Researcher: What surface does this minibinder cover on the endoribonuclease YbeY from a Deltaproteobacteria bacterium?

The target is: MRFTLHASRFTLGMPLQIHHSKSSQTISRGLRPCLEELLTCSGRGEAFLELSFVGRARMRSLNRAYLGHDRVTDVLSFPLDVQKPRRGAPWHLGEVVICTEVARGQAREAGRRVIAQILRLAIHGFVHLHGLDHEAGPQEAARFHRLEAKYLRHLHRKKFREVPSWDGSLQL

The starting binder is: MEELYWLKIKKFDLNGPAKRPPQPESLIDKIMTLEEAEKIIKEIYEKNTPEELEAFRIFVYKV

Predicted starting complex, target first:
């Protein structure tokens, strides 16, 4: 493979890439089956998705560069192919970037497990990749939040029962 | 000569997106040989600073 640092290579059958440090390996491992189920149940089972865990400095830099906000935030999304392409072209939904330090603080404040908080942020970012924006007016905000809730309920109903490592105390 | 790949290259405008999630411009979205893709990617690296490269998203898919 001779591609540069900024090029990603994908093959069929590996639609989800999670970029993490060693310290987030356990979270990544728990999150993967949840995200794969969301891709499947949303009709995006053959689409590509990238998820990255970053620190505060990198998140602030991304937020400033792309959105003009010079501050740390919890999740950013970069949609690529909002609509399904035609004729077997690869469907690349985009990228979701989560700041793990912010997510851990939010989990503590909410009395929620860290993995549960990160899942909420990942779902939030995933819904953005559908082309929805909760800041685009009350009707779109309502549609955004309904879809978030639908995905959370779906995972609670099906995936949580099959993955005991998530622990049964779901406070999503 | 070689296997075919789908090359997607998108570029974000980093000069002032002060609103909604950024929407990138699609620069390349087509099938080509690996050699052709590598030439295009090499040119991007040669013509851009590391800071400018942060705006690019380059994806190669084996067809």

Modeller: It spans the target's N-terminal strand, a helix end and nearby strands and loops, where nonpolar side chains sit among charged ones. All structures and binding outcomes here are computed, not measured.

Researcher: What does F12T+Y61F do? Binder loop residue F12 rests on target Y66 and F78. Binder Y61 lies against target F10, F48 and P90 and hydrogen-bonds to H92.

Modeller: Predicted binding is much weaker, with no reliable pose. Losing the F12 ring or the Y61 hydroxyl could be responsible.

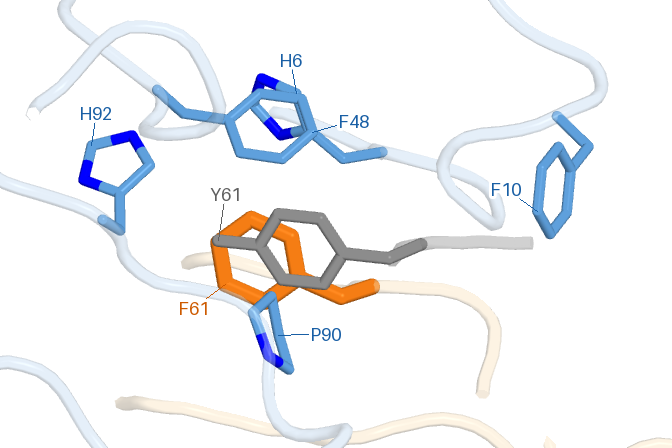
Y61F near target F10, F48, P90 and H92, with the old side chain gray, the new one orange and target residues blue. Dashes in these pictures mark polar contacts in a single prediction; a bond that most other predictions lack is treated as absent in the text.

Researcher: And P22V+F59Y? Binder loop residue P22 touches target Y66, L67 and F78, while strand residue F59 meets target S8, F10, L80 and H92.

Modeller: The pair is predicted to be tolerated, with no real gain, so the parent sequence stays. The pose shifts and V22 loses steady contact, while Y59 keeps target L80 and H92 and hydrogen-bonds to E95. Gains and losses may cancel.

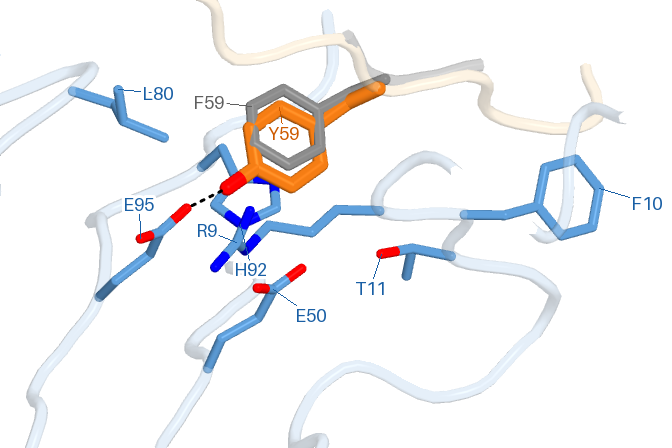
F59Y with target L80, H92 and E95.

Researcher: What about R57K+F59A+Y61V, all on one binder strand? R57 hydrogen-bonds to target Y66 and forms a salt bridge with E95, and both rings lie against target F10.

Modeller: This design is inferior by the score and has no dependable pose. Removing two rings and shortening the charged side chain plausibly leaves too little contact.

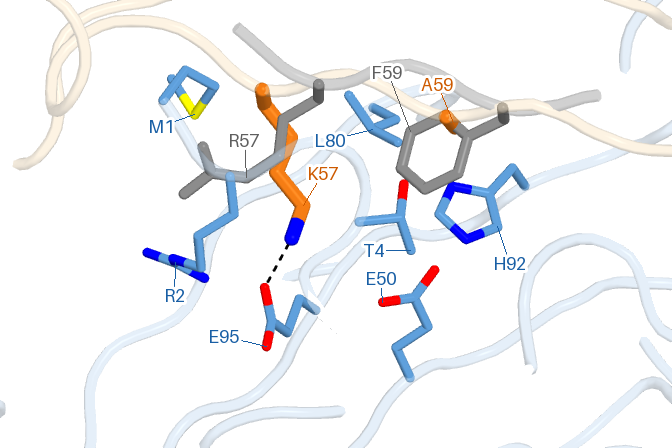
R57K+F59A near target E50, L80, H92 and E95.

Researcher: Take E38L+V60G+K62H. Binder helix residue E38 pairs with target R2, V60 makes backbone hydrogen bonds with target S8 and F10, and K62 grazes that F10.

Modeller: It is less likely to bind, by the model, and its placement is uncertain. Leucine cannot form the salt bridge, and flexible glycine may loosen the strand pairing.

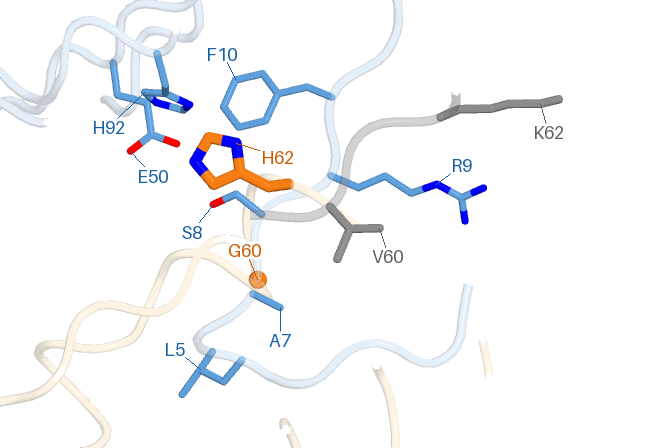
V60G+K62H laid onto the earlier design's pose, near target S8, R9 and F10.

Researcher: How does E38I+R57Q fare? The old residues form salt bridges with target R2 and E95, respectively.

Modeller: It is predicted to diminish binding, and no convincing pose emerges. Both replacements are uncharged, so lost charge pairing is a reasonable explanation.

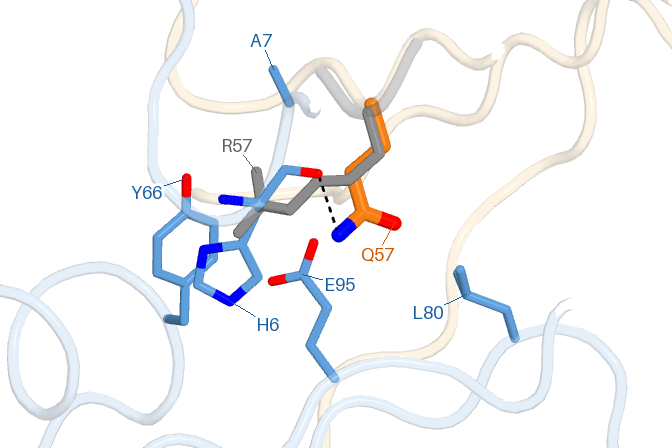
R57Q near target Y66, L80 and E95.

Researcher: Suppose we use F12L+Y61F, changing the binder residues that cover target Y66 and F78 and hydrogen-bond to H92?

Modeller: Predicted binding is weaker, without a trustworthy pose. The drop is smaller than with F12T+Y61F, perhaps because leucine preserves more nonpolar bulk than threonine.

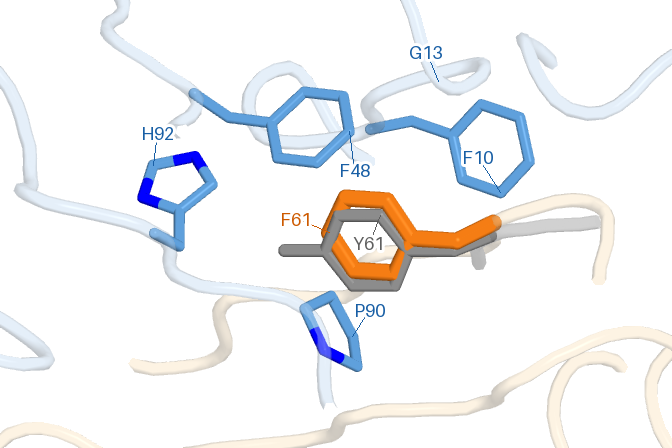
Y61F beside target F10, F48, P90 and H92.

Researcher: What of K8R+L14P? Binder strand residue K8 pairs with target D81 and hydrogen-bonds to the P90 backbone. Loop residue L14 rests on target A65 and Y66.

Modeller: These edits are predicted to be damaging, and the pose is unresolved. Arginine keeps the charge but changes its geometry, while proline may distort the loop.

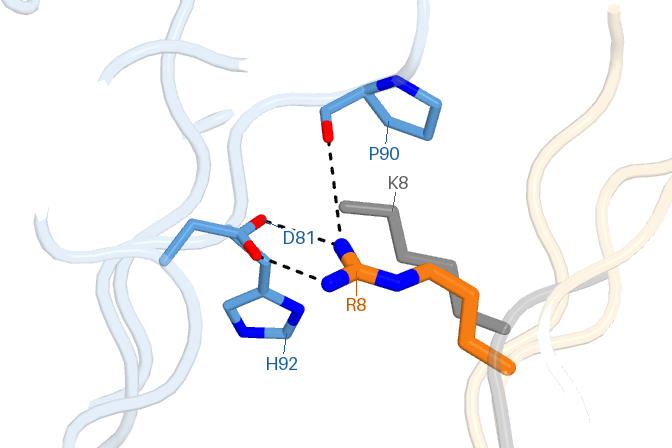
K8R with target D81, P90 and H92.

Researcher: Consider R20N+F59Y. Binder loop residue R20 only brushes target L67, D133 and E135, and F59 sits against target S8, F10, L80 and H92.

Modeller: The design is superior by the score and becomes the parent sequence. N20 lies against target L67, and Y59 against R9, L80 and H92. Binder P24 and R57 also reach target L80. Shorter asparagine may fit the loop better, though neither edit is isolated.

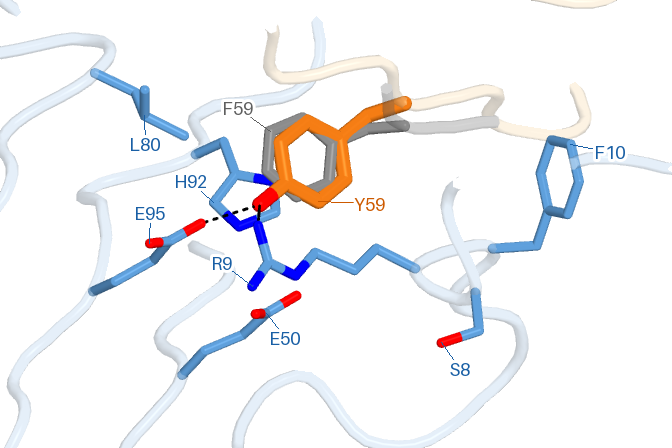
F59Y among target R9, L80, H92 and E95.

Researcher: From there, what does P21L+Y61G do? Binder loop residue P21 touches target P79 and H128. Y61 contacts target F48 and P90 and hydrogen-bonds to H92.

Modeller: It is predicted to boost binding, and both edits carry forward. L21 keeps proline's partners, perhaps filling that space better. G61 makes no lasting contact, but binder K8 now hydrogen-bonds to target H92. A ring at 61 appears dispensable here.

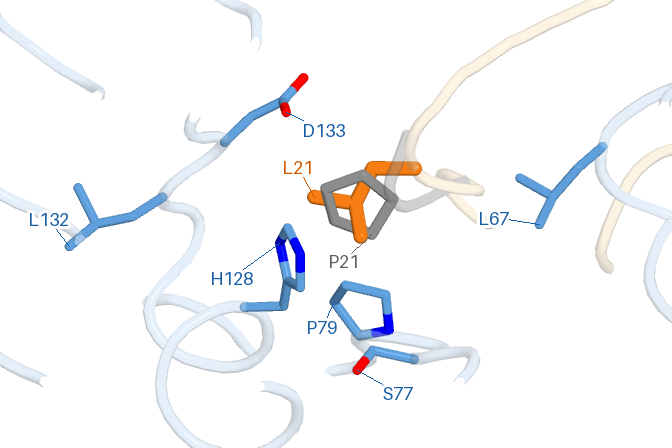
P21L near target P79, H128 and L132.

Researcher: How about K10F+I28V+G61N? Binder strand residue K10 touches target L80, hydrogen-bonds to its backbone and pairs with D81. Neither I28 nor G61 has a steady target partner.

Modeller: This is more likely to bind, by the model, and is the new parent sequence. Binder F10 gives up the polar contacts but rests on target L80, a suitable nonpolar partner. N61 touches target P90 and hydrogen-bonds to H92, as K8 loses that bond. V28 stays off the interface. Either the ring or the amide could explain the gain.

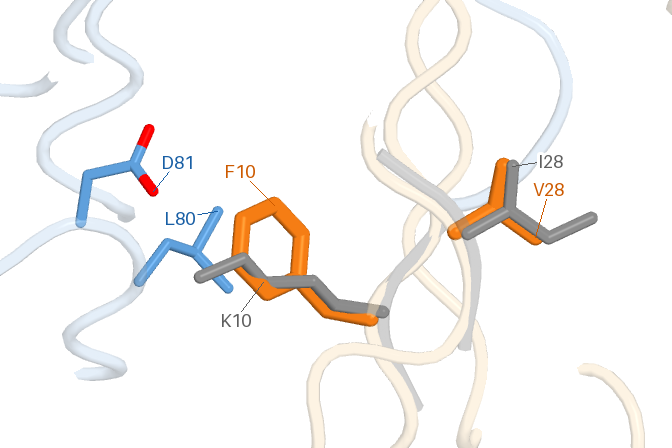
K10F+I28V, with target L80 and D81 drawn.

Researcher: And K19T+I41R? Binder loop residue K19 lies along target L67, and its backbone hydrogen-bonds to L67 and H69. Helix residue I41 has no consistent target contact.

Modeller: Predicted binding is weaker. R41 reaches target F10, but T19 only skims L67 and H69. Branched threonine may disturb the loop's backbone bonding.

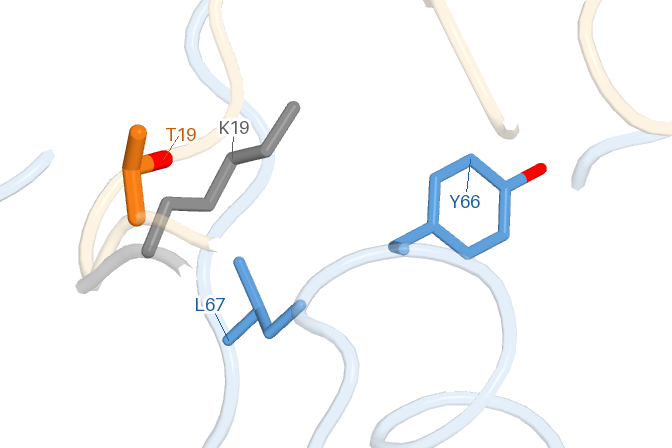
K19T beside target Y66 and L67.

Researcher: What happens with N20Y+Y59F? In the parent sequence, N20 hydrogen-bonds to target E135, and Y59 contacts target R9, L80 and H92.

Modeller: It is inferior by the score. Y20 lies against target D133 and E135 without the hydrogen bond, and F59 loses target R9. A compact amide may suit that acidic loop better than a ring.

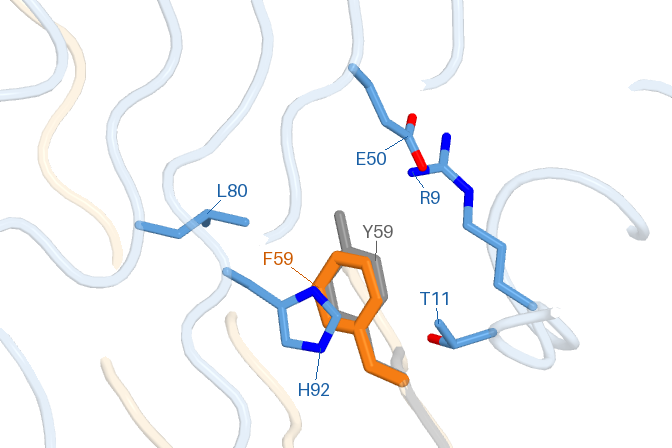
Y59F near target R9, L80 and H92.

Researcher: What if the edits are P50T+Y59F? Binder helix residue P50 makes no stable target contact, while Y59 has those same partners.

Modeller: Predicted binding is essentially unchanged, and the parent sequence stands. T50 stays clear of the target, and F59 keeps target L80 and H92. The hydroxyl seems to matter little, which points to N20Y as the likelier cause of the previous drop.

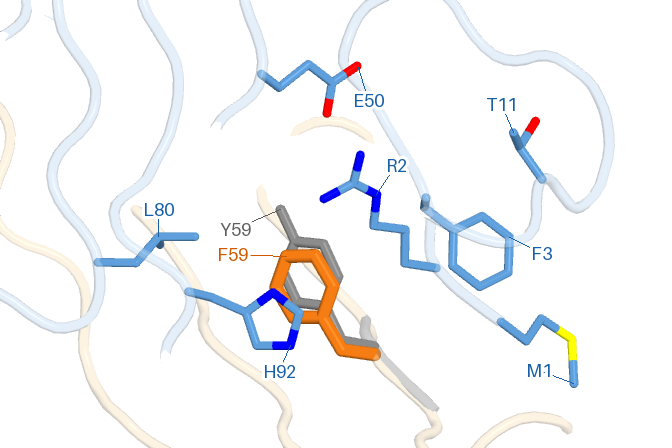
Y59F with target E50, L80 and H92.

Researcher: Take K19W+I58Q. Binder K19 bonds through its backbone to target L67 and H69, while strand residue I58 lightly touches target S8 and R9.

Modeller: The pair is predicted to diminish binding sharply. The pose moves, leaving W19 just grazing target D133 and Q58 target A7. Binder L14 and N15 both lose target A65. Like threonine, tryptophan may unseat the loop, although I58Q could contribute.

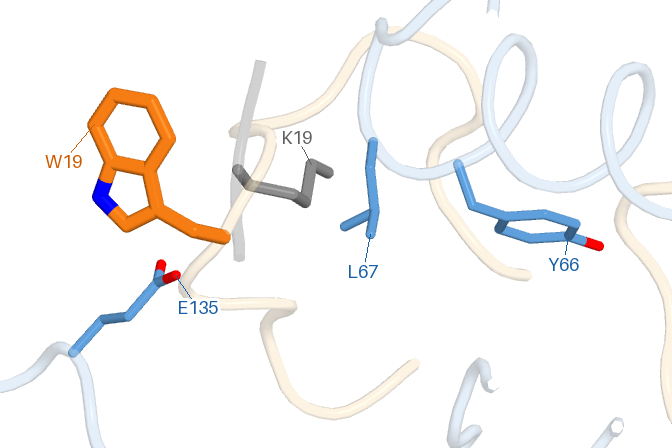
K19W near target Y66, L67 and E135.

Researcher: How does L21M+R57Y compare? Binder L21 rests on target P79 and H128, and R57 hydrogen-bonds to target Y66.

Modeller: It is far less likely to bind, by the model. M21 keeps the same partners, but Y57 trades target Y66 for L80 and H92. Binder K19 also loses its packing on target L67 and its bond to H69. The new contacts apparently cannot offset those losses.

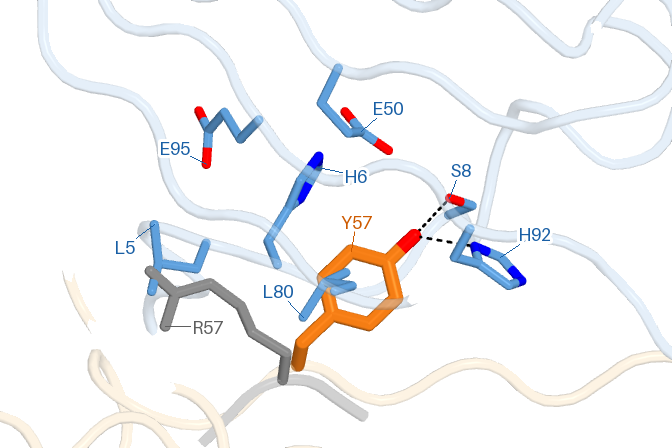
R57Y among target L80, H92 and E95.

Researcher: And N20E+R57K+V60D? Binder N20 hydrogen-bonds to target E135 and R57 to target Y66, while V60 sits against target F10.

Modeller: This is predicted to be severely damaging, with no credible pose. Glutamate may be repelled by target D133 and E135, aspartate is a poor partner for a nonpolar ring, and lysine has less reach than arginine.

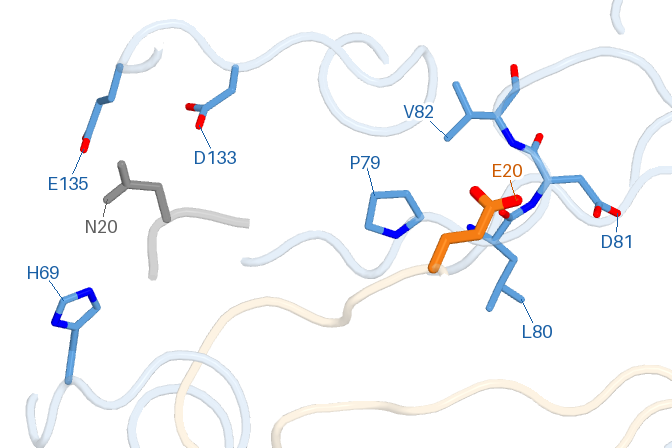
N20E laid onto the earlier design's pose, near target H69, D133 and E135.

Researcher: Which design comes out best overall?

Modeller: The one carrying K10F+R20N+P21L+I28V+F59Y+Y61N relative to the start. Its predicted binding is much stronger, and its interface is modelled with confidence.

Its sequence is: MEELYWLKIFKFDLNGPAKNLPQPESLVDKIMTLEEAEKIIKEIYEKNTPEELEAFRIYVNKV

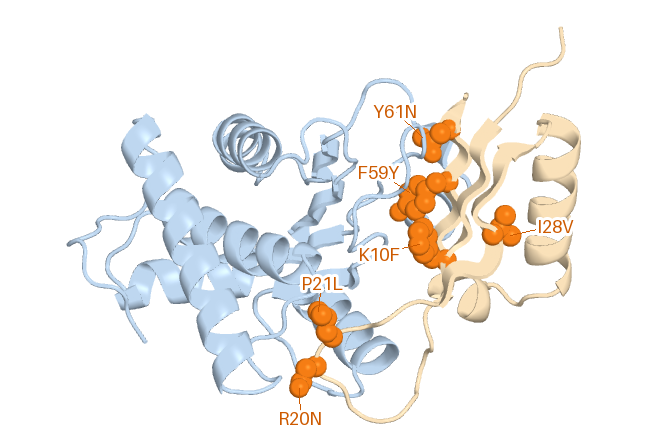
The whole final complex, with the target pale blue, the binder pale orange and side chains that differ from the start as orange spheres.

Researcher: So what does this target want from a binder?

Modeller: The predictions favor broad nonpolar coverage: binder W6 on target A89 and P90, rings at 10 and 12 around target L80 and F78, L14 on target A65 and Y66, and L21 and P22 over target P79, H128 and L67. Binder 59 takes phenylalanine or tyrosine against target L80 and H92, and V60 suits target F10.

For polar contacts, they favor binder K8 at target D81, E54 at R58 and R57 at Y66, with asparagines at 20 and 61 for target E135 and H92. Binder K19 holds the backbone bonds to target L67 and H69.

They argue against shrinking binder F12, replacing K19 or R57, or placing acids at 20 and 60. Since edits always come in combination, each preference for a single position remains an inference.